Side-chain swaps in a nanobody against a Streptomyces polyketide cyclase

The nanobody covered a patch of strands and adjoining loops on a Streptomyces polyketide cyclase, a largely polar surface bearing both positive and negative charges. All structures and outcomes here came from computation, and nothing was measured at the bench.

Target sequence, possibly one domain of the protein: MLGNHLAALNSGEADRIAADYAEDAIVVLPGKVVAGQEAIRDAFAENGAALPGARYATLSVTESSDLLLLEWQMDAHSVSVTDGIDTFLIYEGLIHRQTSRFTPVER

Starting nanobody: QVQLVESGGGLVQVGGSLRLSCVVSGSIFSEAIVGWYRQAPGKRREMVADIDDDGYINYAGSVKGRFTISRDNAKKTSYLQMNNVKPEDTGVYYCRLFYDHVYWGQGTQVTVSS

This is the structural model for those sequences.
Amino acid sequence: MLGNHLAALNSGEADRIAADYAEDAIVVLPGKVVAGQEAIRDAFAENGAALPGARYATLSVTESSDLLLLEWQMDAHSVSVTDGIDTFLIYEGLIHRQTSRFTPVER
Amino acid sequence: QVQLVESGGGLVQVGGSLRLSCVVSGSIFSEAIVGWYRQAPGKRREMVADIDDDGYINYAGSVKGRFTISRDNAKKTSYLQMNNVKPEDTGVYYCRLFYDHVYWGQGTQVTVSS
């Protein structure tokens, strides 16, 4: 599941990324909630446009049952992230709930 | 299986030149971001240069105009040409490959002497 999701992220295609989410999925970030597959698609499209050249790499995956913790890094043309951490709640091959925390650094 | 092997480090006089090479085993080289980082004693590892699979290049401000990064996808090799070297360029230079995971070489020492 997460390997396919990272491949979708690295494609940069918002429709492909959004396909990994349940229709009623919710993504929670510090101070922000993105609710529903369509809003999630739009957030990834905006994120991709703001981060030209973005490539995502896995640092670690820890899982128990339907709960997954992903630690990740991202390099883009002008920005990087070295401390990315997401939690996923996955049912029937789809992301239903996700939290995300990361600190972008100008490069 | 991905392995990164750096070579070309050594002693170089201030104002001199040195070329570092990193040979990568494995099929992911051509799709990865390839870079060079360095670490001086007592300092954090810092980015020197990288080049992505589309040819977009970043340099640290301290090396811009003096160092050139390049890649040869056929040879799965990254190069760092270091010109007009300064004492502050002394450190261990690490090859970095960024793809599905982050991969590091073991490093090669560069020492700039006057």

Numbering ran sequentially along each chain, without an antibody scheme. At the start, the nanobody's CDR3 lay across the target strands bearing Arg55 to Thr58 and Gln73 to Asp75, CDR2 faced the target's His77 and Arg107, and CDR1 met its Arg55. Every swap was in the nanobody, and each mutant was compared with the parent sequence, the best design up to that point.

The CDR3 mutant R96Y+F98S underperformed in silico. Arg96 had formed a salt bridge with target Asp75, which Tyr96 replaced with hydrogen bonds to target Gln73 and Asp75. Phe98 had spread across both strands, whereas Ser98 only grazed them. Either loss could have been responsible.

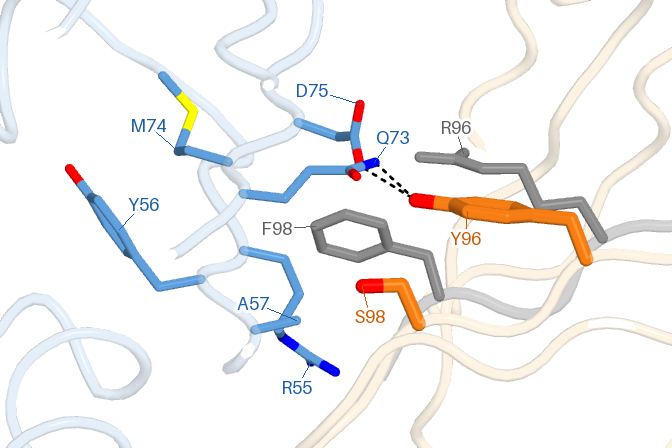
R96Y+F98S beside target Arg55, Gln73 and Asp75, with old side chains gray, new ones orange and target residues blue. Each close-up shows one of several predicted models, with close polar atoms joined by dashes; the discussion ignores those that don't recur across predictions.

With D52H+Y99W, predicted binding was improved, and the pair entered the parent sequence. In CDR2, Asp52 had hydrogen-bonded to target His77; His52 packed against target Ala76 and His77 and hydrogen-bonded to Arg107, while nanobody Asp54 picked up a bond to His77. In CDR3, Trp99 rested on target Arg55 as tyrosine had. Histidine's ring can both pack and hydrogen-bond, which may have suited this loop, but neither swap was tested alone.

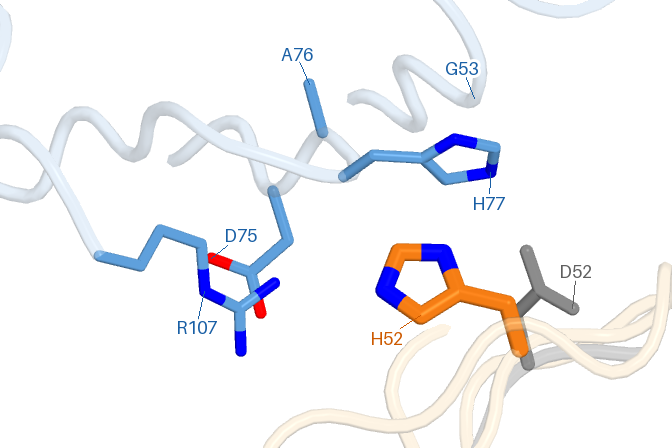
D52H beside target Ala76, His77 and Arg107.

D50Y, in CDR2, greatly reduced predicted binding. Asp50 had sat near the like charge of target Asp75 but formed a salt bridge with target Arg107, which Tyr50 scarcely reached. Relieving the possible repulsion apparently did not make up for putting a bulky, neutral ring there.

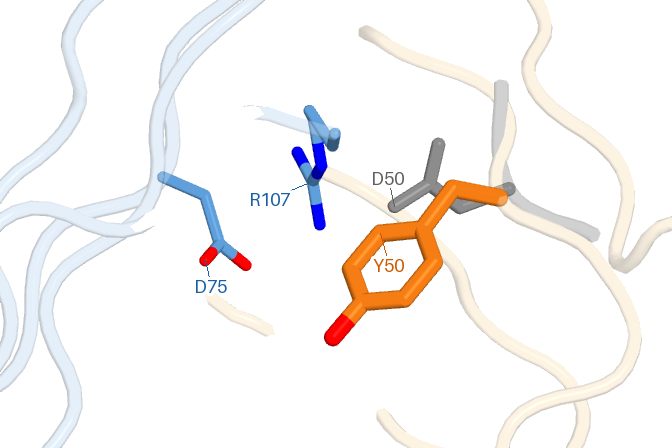
D50Y with target Asp75 and Arg107.

F98L outperformed the parent sequence in silico and was kept. Leu98 retained phenylalanine's packing on target Arg55, Ala57 and Asp75 but gave up Tyr56, Gln73 and Met74. Nanobody Arg96 gained a hydrogen bond to target Gln73 and nanobody Asn58 packed on target Arg107, while nanobody Asp53 lost its salt bridge to target Arg55. The smaller hydrophobic side chain may have let its neighbors settle more closely.

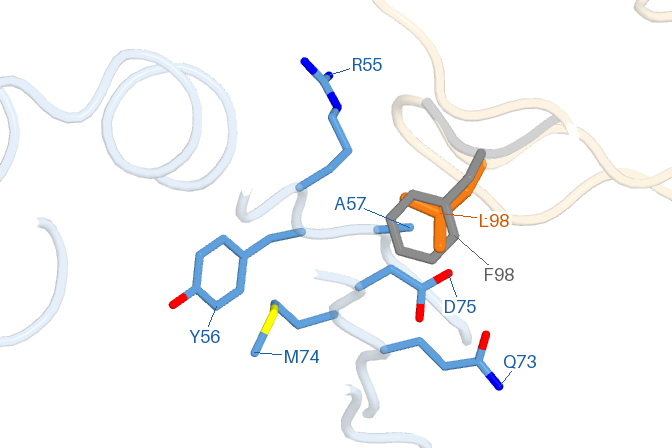
F98L among target Arg55, Ala57, Gln73 and Asp75.

Predicted binding was reduced by Y56K in CDR2. Lysine still lay against target His77, as tyrosine had, but nearby nanobody Asn58 lost its hydrogen bond to the His77 backbone and its packing on target Arg107. A flexible chain was probably a poorer partner for histidine than a flat ring.

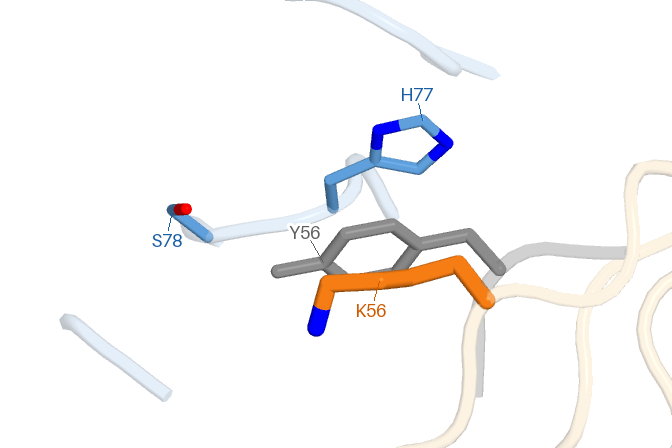
Y56K next to target His77 and Ser78.

D50Y+H101S fell far below the parent sequence in silico. Tyr50 now hydrogen-bonded to the backbone of target Ala76 and His77 and packed on Arg107, but the salt bridge was gone, as was nanobody His52's bond to Arg107. In CDR3, Ser101 exchanged histidine's packing on target Thr58 for a bond to its backbone. Since D50Y alone had also fared badly, the tyrosine was the likelier cause.

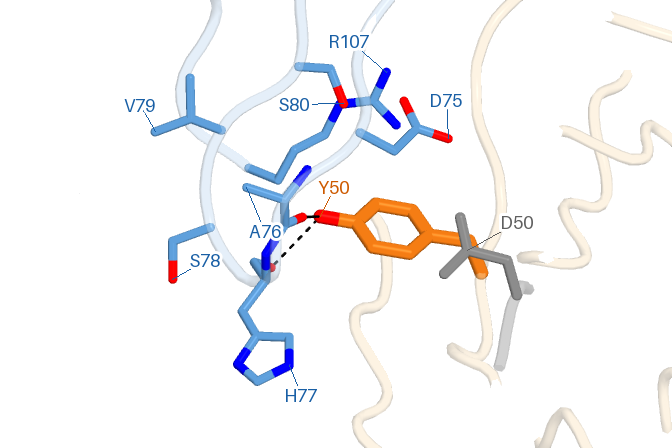
D50Y near target Ala76, His77 and Arg107.

D50S+R96K left predicted binding essentially unchanged and was not carried forward. Ser50 made no lasting contact, and Lys96 kept arginine's hydrogen bond to target Gln73, so the salt bridges to target Arg107 and Asp75 both disappeared. Nanobody Val102 gained packing on target Leu59 and Gln73. The bridges were thus dispensable in this combination, perhaps because the repulsion between nanobody Asp50 and target Asp75 went too.

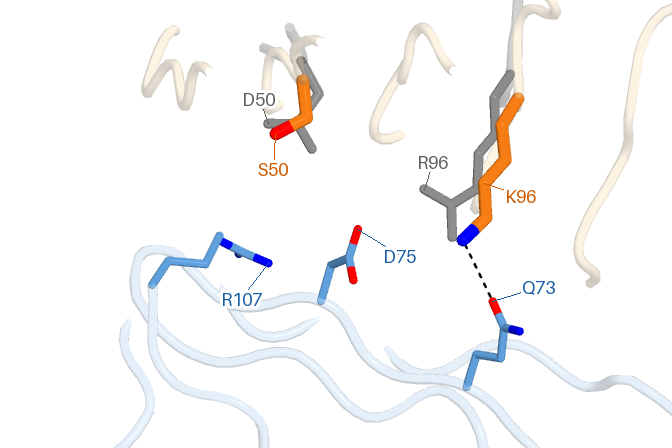
D50S+R96K facing target Gln73, Asp75 and Arg107.

V102E, in CDR3, improved predicted binding and joined the parent sequence. Valine had only brushed target Ala57, Thr58, Leu59 and Gln73. Glu102 packed against Gln73, as did nanobody Leu98, although the nanobody's Asn58 and Trp99 lost their packing on target Arg107 and Arg55, respectively. No new salt bridge appeared, so the benefit may have come from glutamate's longer reach.

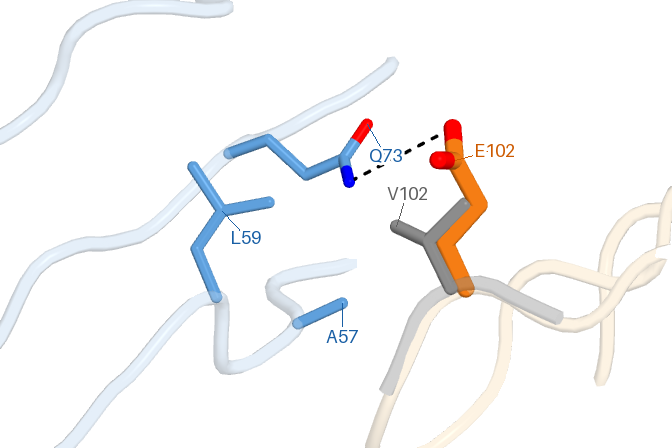
V102E near target Ala57, Leu59 and Gln73.

L98V underperformed by a wide margin in silico. Leucine had spanned target Arg55, Ala57, Gln73 and Asp75, while valine reached only Arg55. Nanobody Arg96 also lost its hydrogen bond to Gln73, though nanobody Trp99 gained a backbone bond to Arg55. Valine seemed too short to bridge the strands.

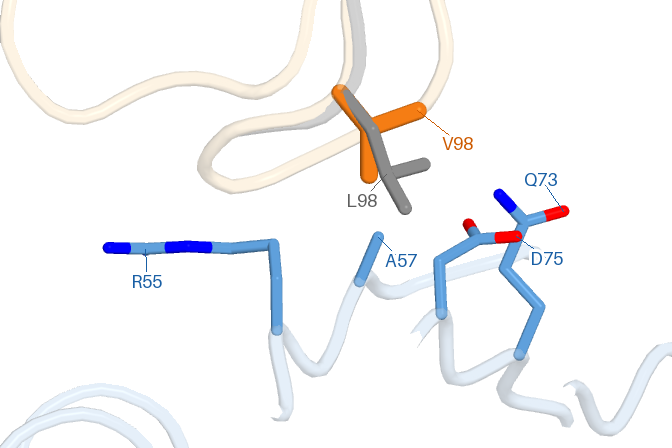
L98V with target Arg55, Ala57, Gln73 and Asp75.

For N58D+D100I, predicted binding was sharply reduced, and the complex could not be modelled with confidence. In the parent sequence, CDR2's Asn58 had hydrogen-bonded to the backbone of target His77, and CDR3's Asp100 had paired backbone to backbone with target Thr58. Aspartate lacks asparagine's hydrogen-bond donor and isoleucine is bulky and nonpolar, but neither swap could be singled out.

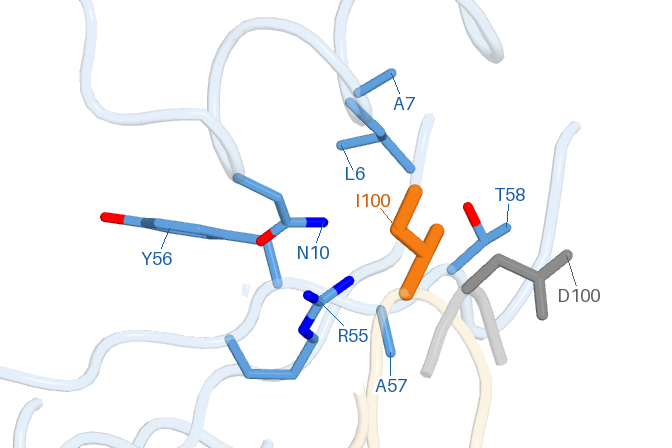
D100I laid onto the earlier design's pose, near target Asn10, Ala57 and Thr58.

Y56S underperformed in silico. Serine still touched target His77, and no other contact changed. Its small side chain presumably covered less of the histidine than tyrosine's ring had.

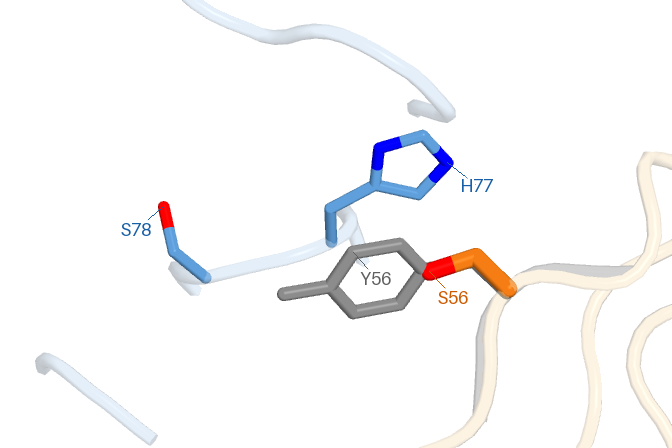
Y56S beside target His77 and Ser78.

I33P+D50S caused a large drop in predicted binding and left the nanobody's placement uncertain. Ile33, in CDR1, had packed on target Arg55 and Asp75, and Asp50 had paired with target Arg107. Ser50 had been tolerated alongside Lys96, which cast suspicion on proline and its constrained backbone, although I33P was never tried alone.

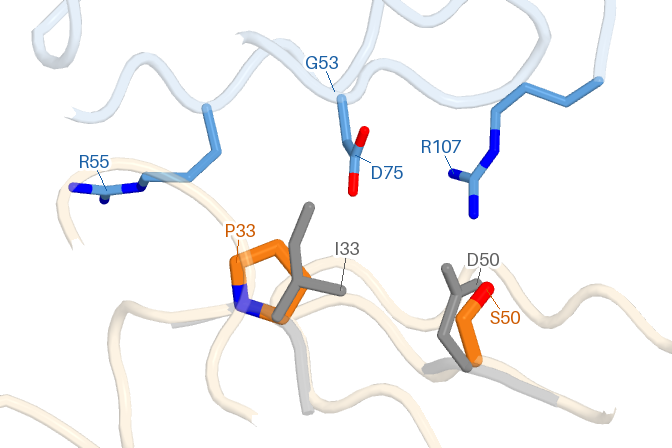
I33P+D50S laid onto the earlier design's pose, with target Arg55, Asp75 and Arg107.

L98K greatly reduced predicted binding. Lysine packed on target Ala57, Gln73 and Asp75, adding a hydrogen bond to Gln73 and a salt bridge to Asp75. However, leucine's packing on target Arg55 was lost, along with nanobody Arg96's bond to Gln73. A positive charge close to both arginines may have cost more than the new bonds returned.

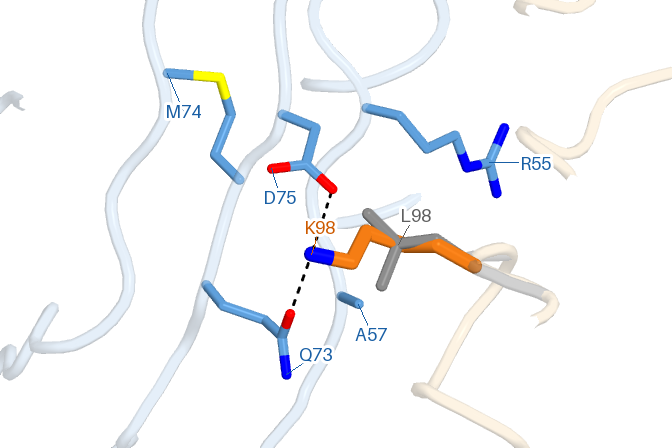
L98K among target Arg55, Gln73 and Asp75.

In silico, L98Y trailed the parent sequence by a long way. Tyrosine kept leucine's partners, added packing and a hydrogen bond to the backbone of target Met74, and came with further contacts from nanobody Asp53 and Trp99. Yet the nanobody's Arg96 and Glu102 both let go of target Gln73, and its His52 lost a hydrogen bond to the backbone of target Gly53. The large, polar-tipped ring may have displaced these neighbors.

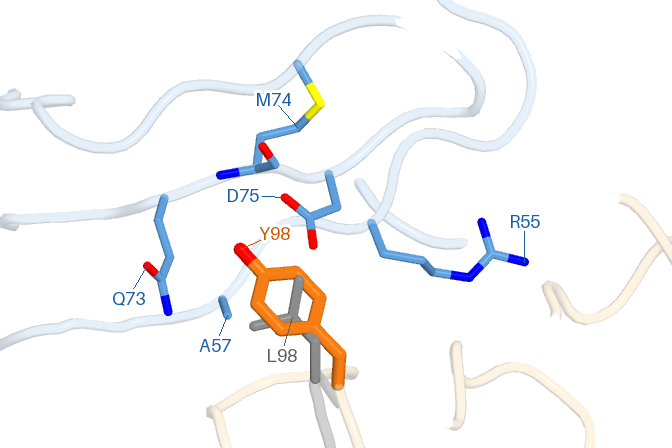
L98Y against target Arg55, Gln73, Met74 and Asp75.

With D100S, predicted binding was reduced. The backbone hydrogen bond to target Thr58 survived, so the contacts did not explain the decline. Aspartate may have contributed through its charge or by shaping CDR3.

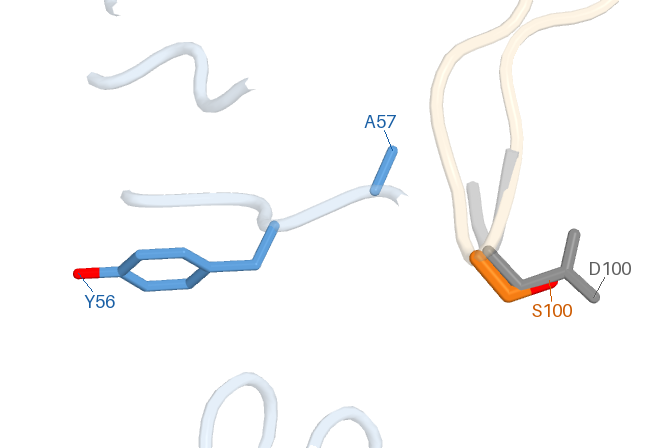
D100S near target Tyr56 and Ala57.

L98P underperformed heavily in silico, with no reliable binding arrangement predicted. Proline lacks a backbone NH and the reach that let leucine span target Arg55, Ala57, Gln73 and Asp75, so it may have both distorted CDR3 and left this patch uncovered.

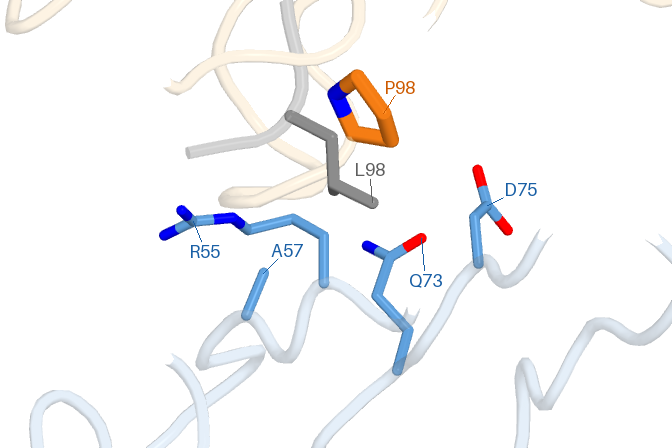
L98P laid onto the earlier design's pose, with target Arg55, Ala57, Gln73 and Asp75.

Predicted binding fell steeply with Y56L. Leucine packed on target His77 as tyrosine had, but nanobody His52 lost its bond to the backbone of target Gly53. Together with the lysine and serine mutants, this suggested that hydrophobicity or contact alone could not replace the aromatic ring.

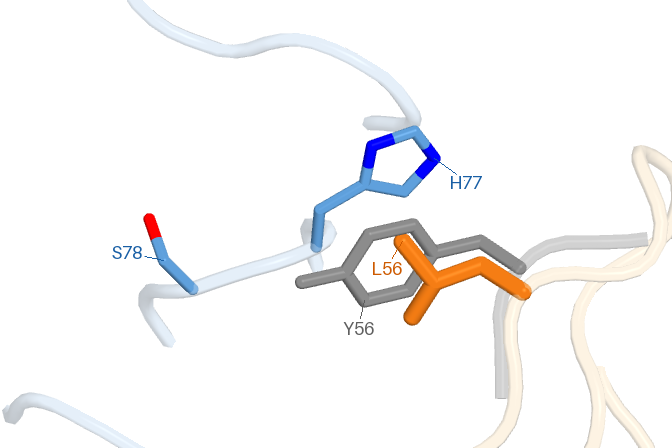
Y56L next to target His77 and Ser78.

The best design combined D52H, F98L, Y99W and V102E. It far outperformed the starting nanobody in silico, and its interface was predicted with confidence.

Final nanobody: QVQLVESGGGLVQVGGSLRLSCVVSGSIFSEAIVGWYRQAPGKRREMVADIHDDGYINYAGSVKGRFTISRDNAKKTSYLQMNNVKPEDTGVYYCRLLWDHEYWGQGTQVTVSS

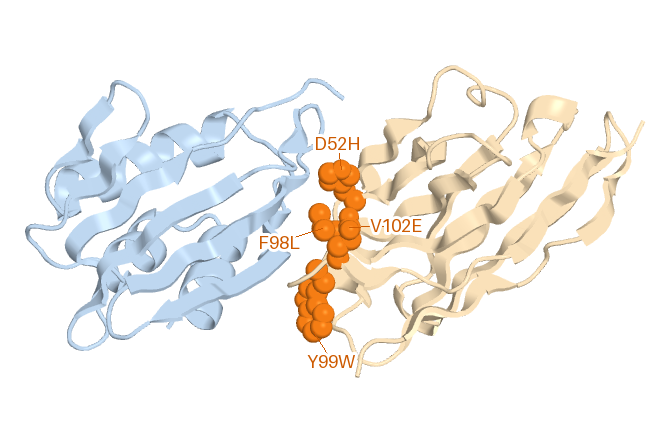
The whole final complex, with the target pale blue, the nanobody pale orange and side chains that differ from the start as orange spheres.

Against this target, the predictions favored a mid-sized hydrophobic side chain at nanobody position 98, with leucine spanning target Arg55, Ala57, Gln73 and Asp75. Phenylalanine did less well, and valine, lysine, tyrosine and proline were to be avoided. Around it they favored glutamate at 102 against target Gln73 and aspartate at 100, whose backbone paired with target Thr58. Nanobody Ile33 and Arg96 completed this part of the modelled interface, though neither was swapped alone.

At target His77, the predictions favored tyrosine at nanobody position 56 over lysine, serine or leucine, and histidine at 52, introduced together with Trp99. Nanobody Asp54 and Asn58 supplied hydrogen bonds there. Position 50 appeared to need a small side chain rather than tyrosine: aspartate paired with target Arg107, and serine was tolerated alongside Lys96. Overall, new hydrogen bonds and salt bridges did little for predicted binding when they came at the expense of neighboring contacts.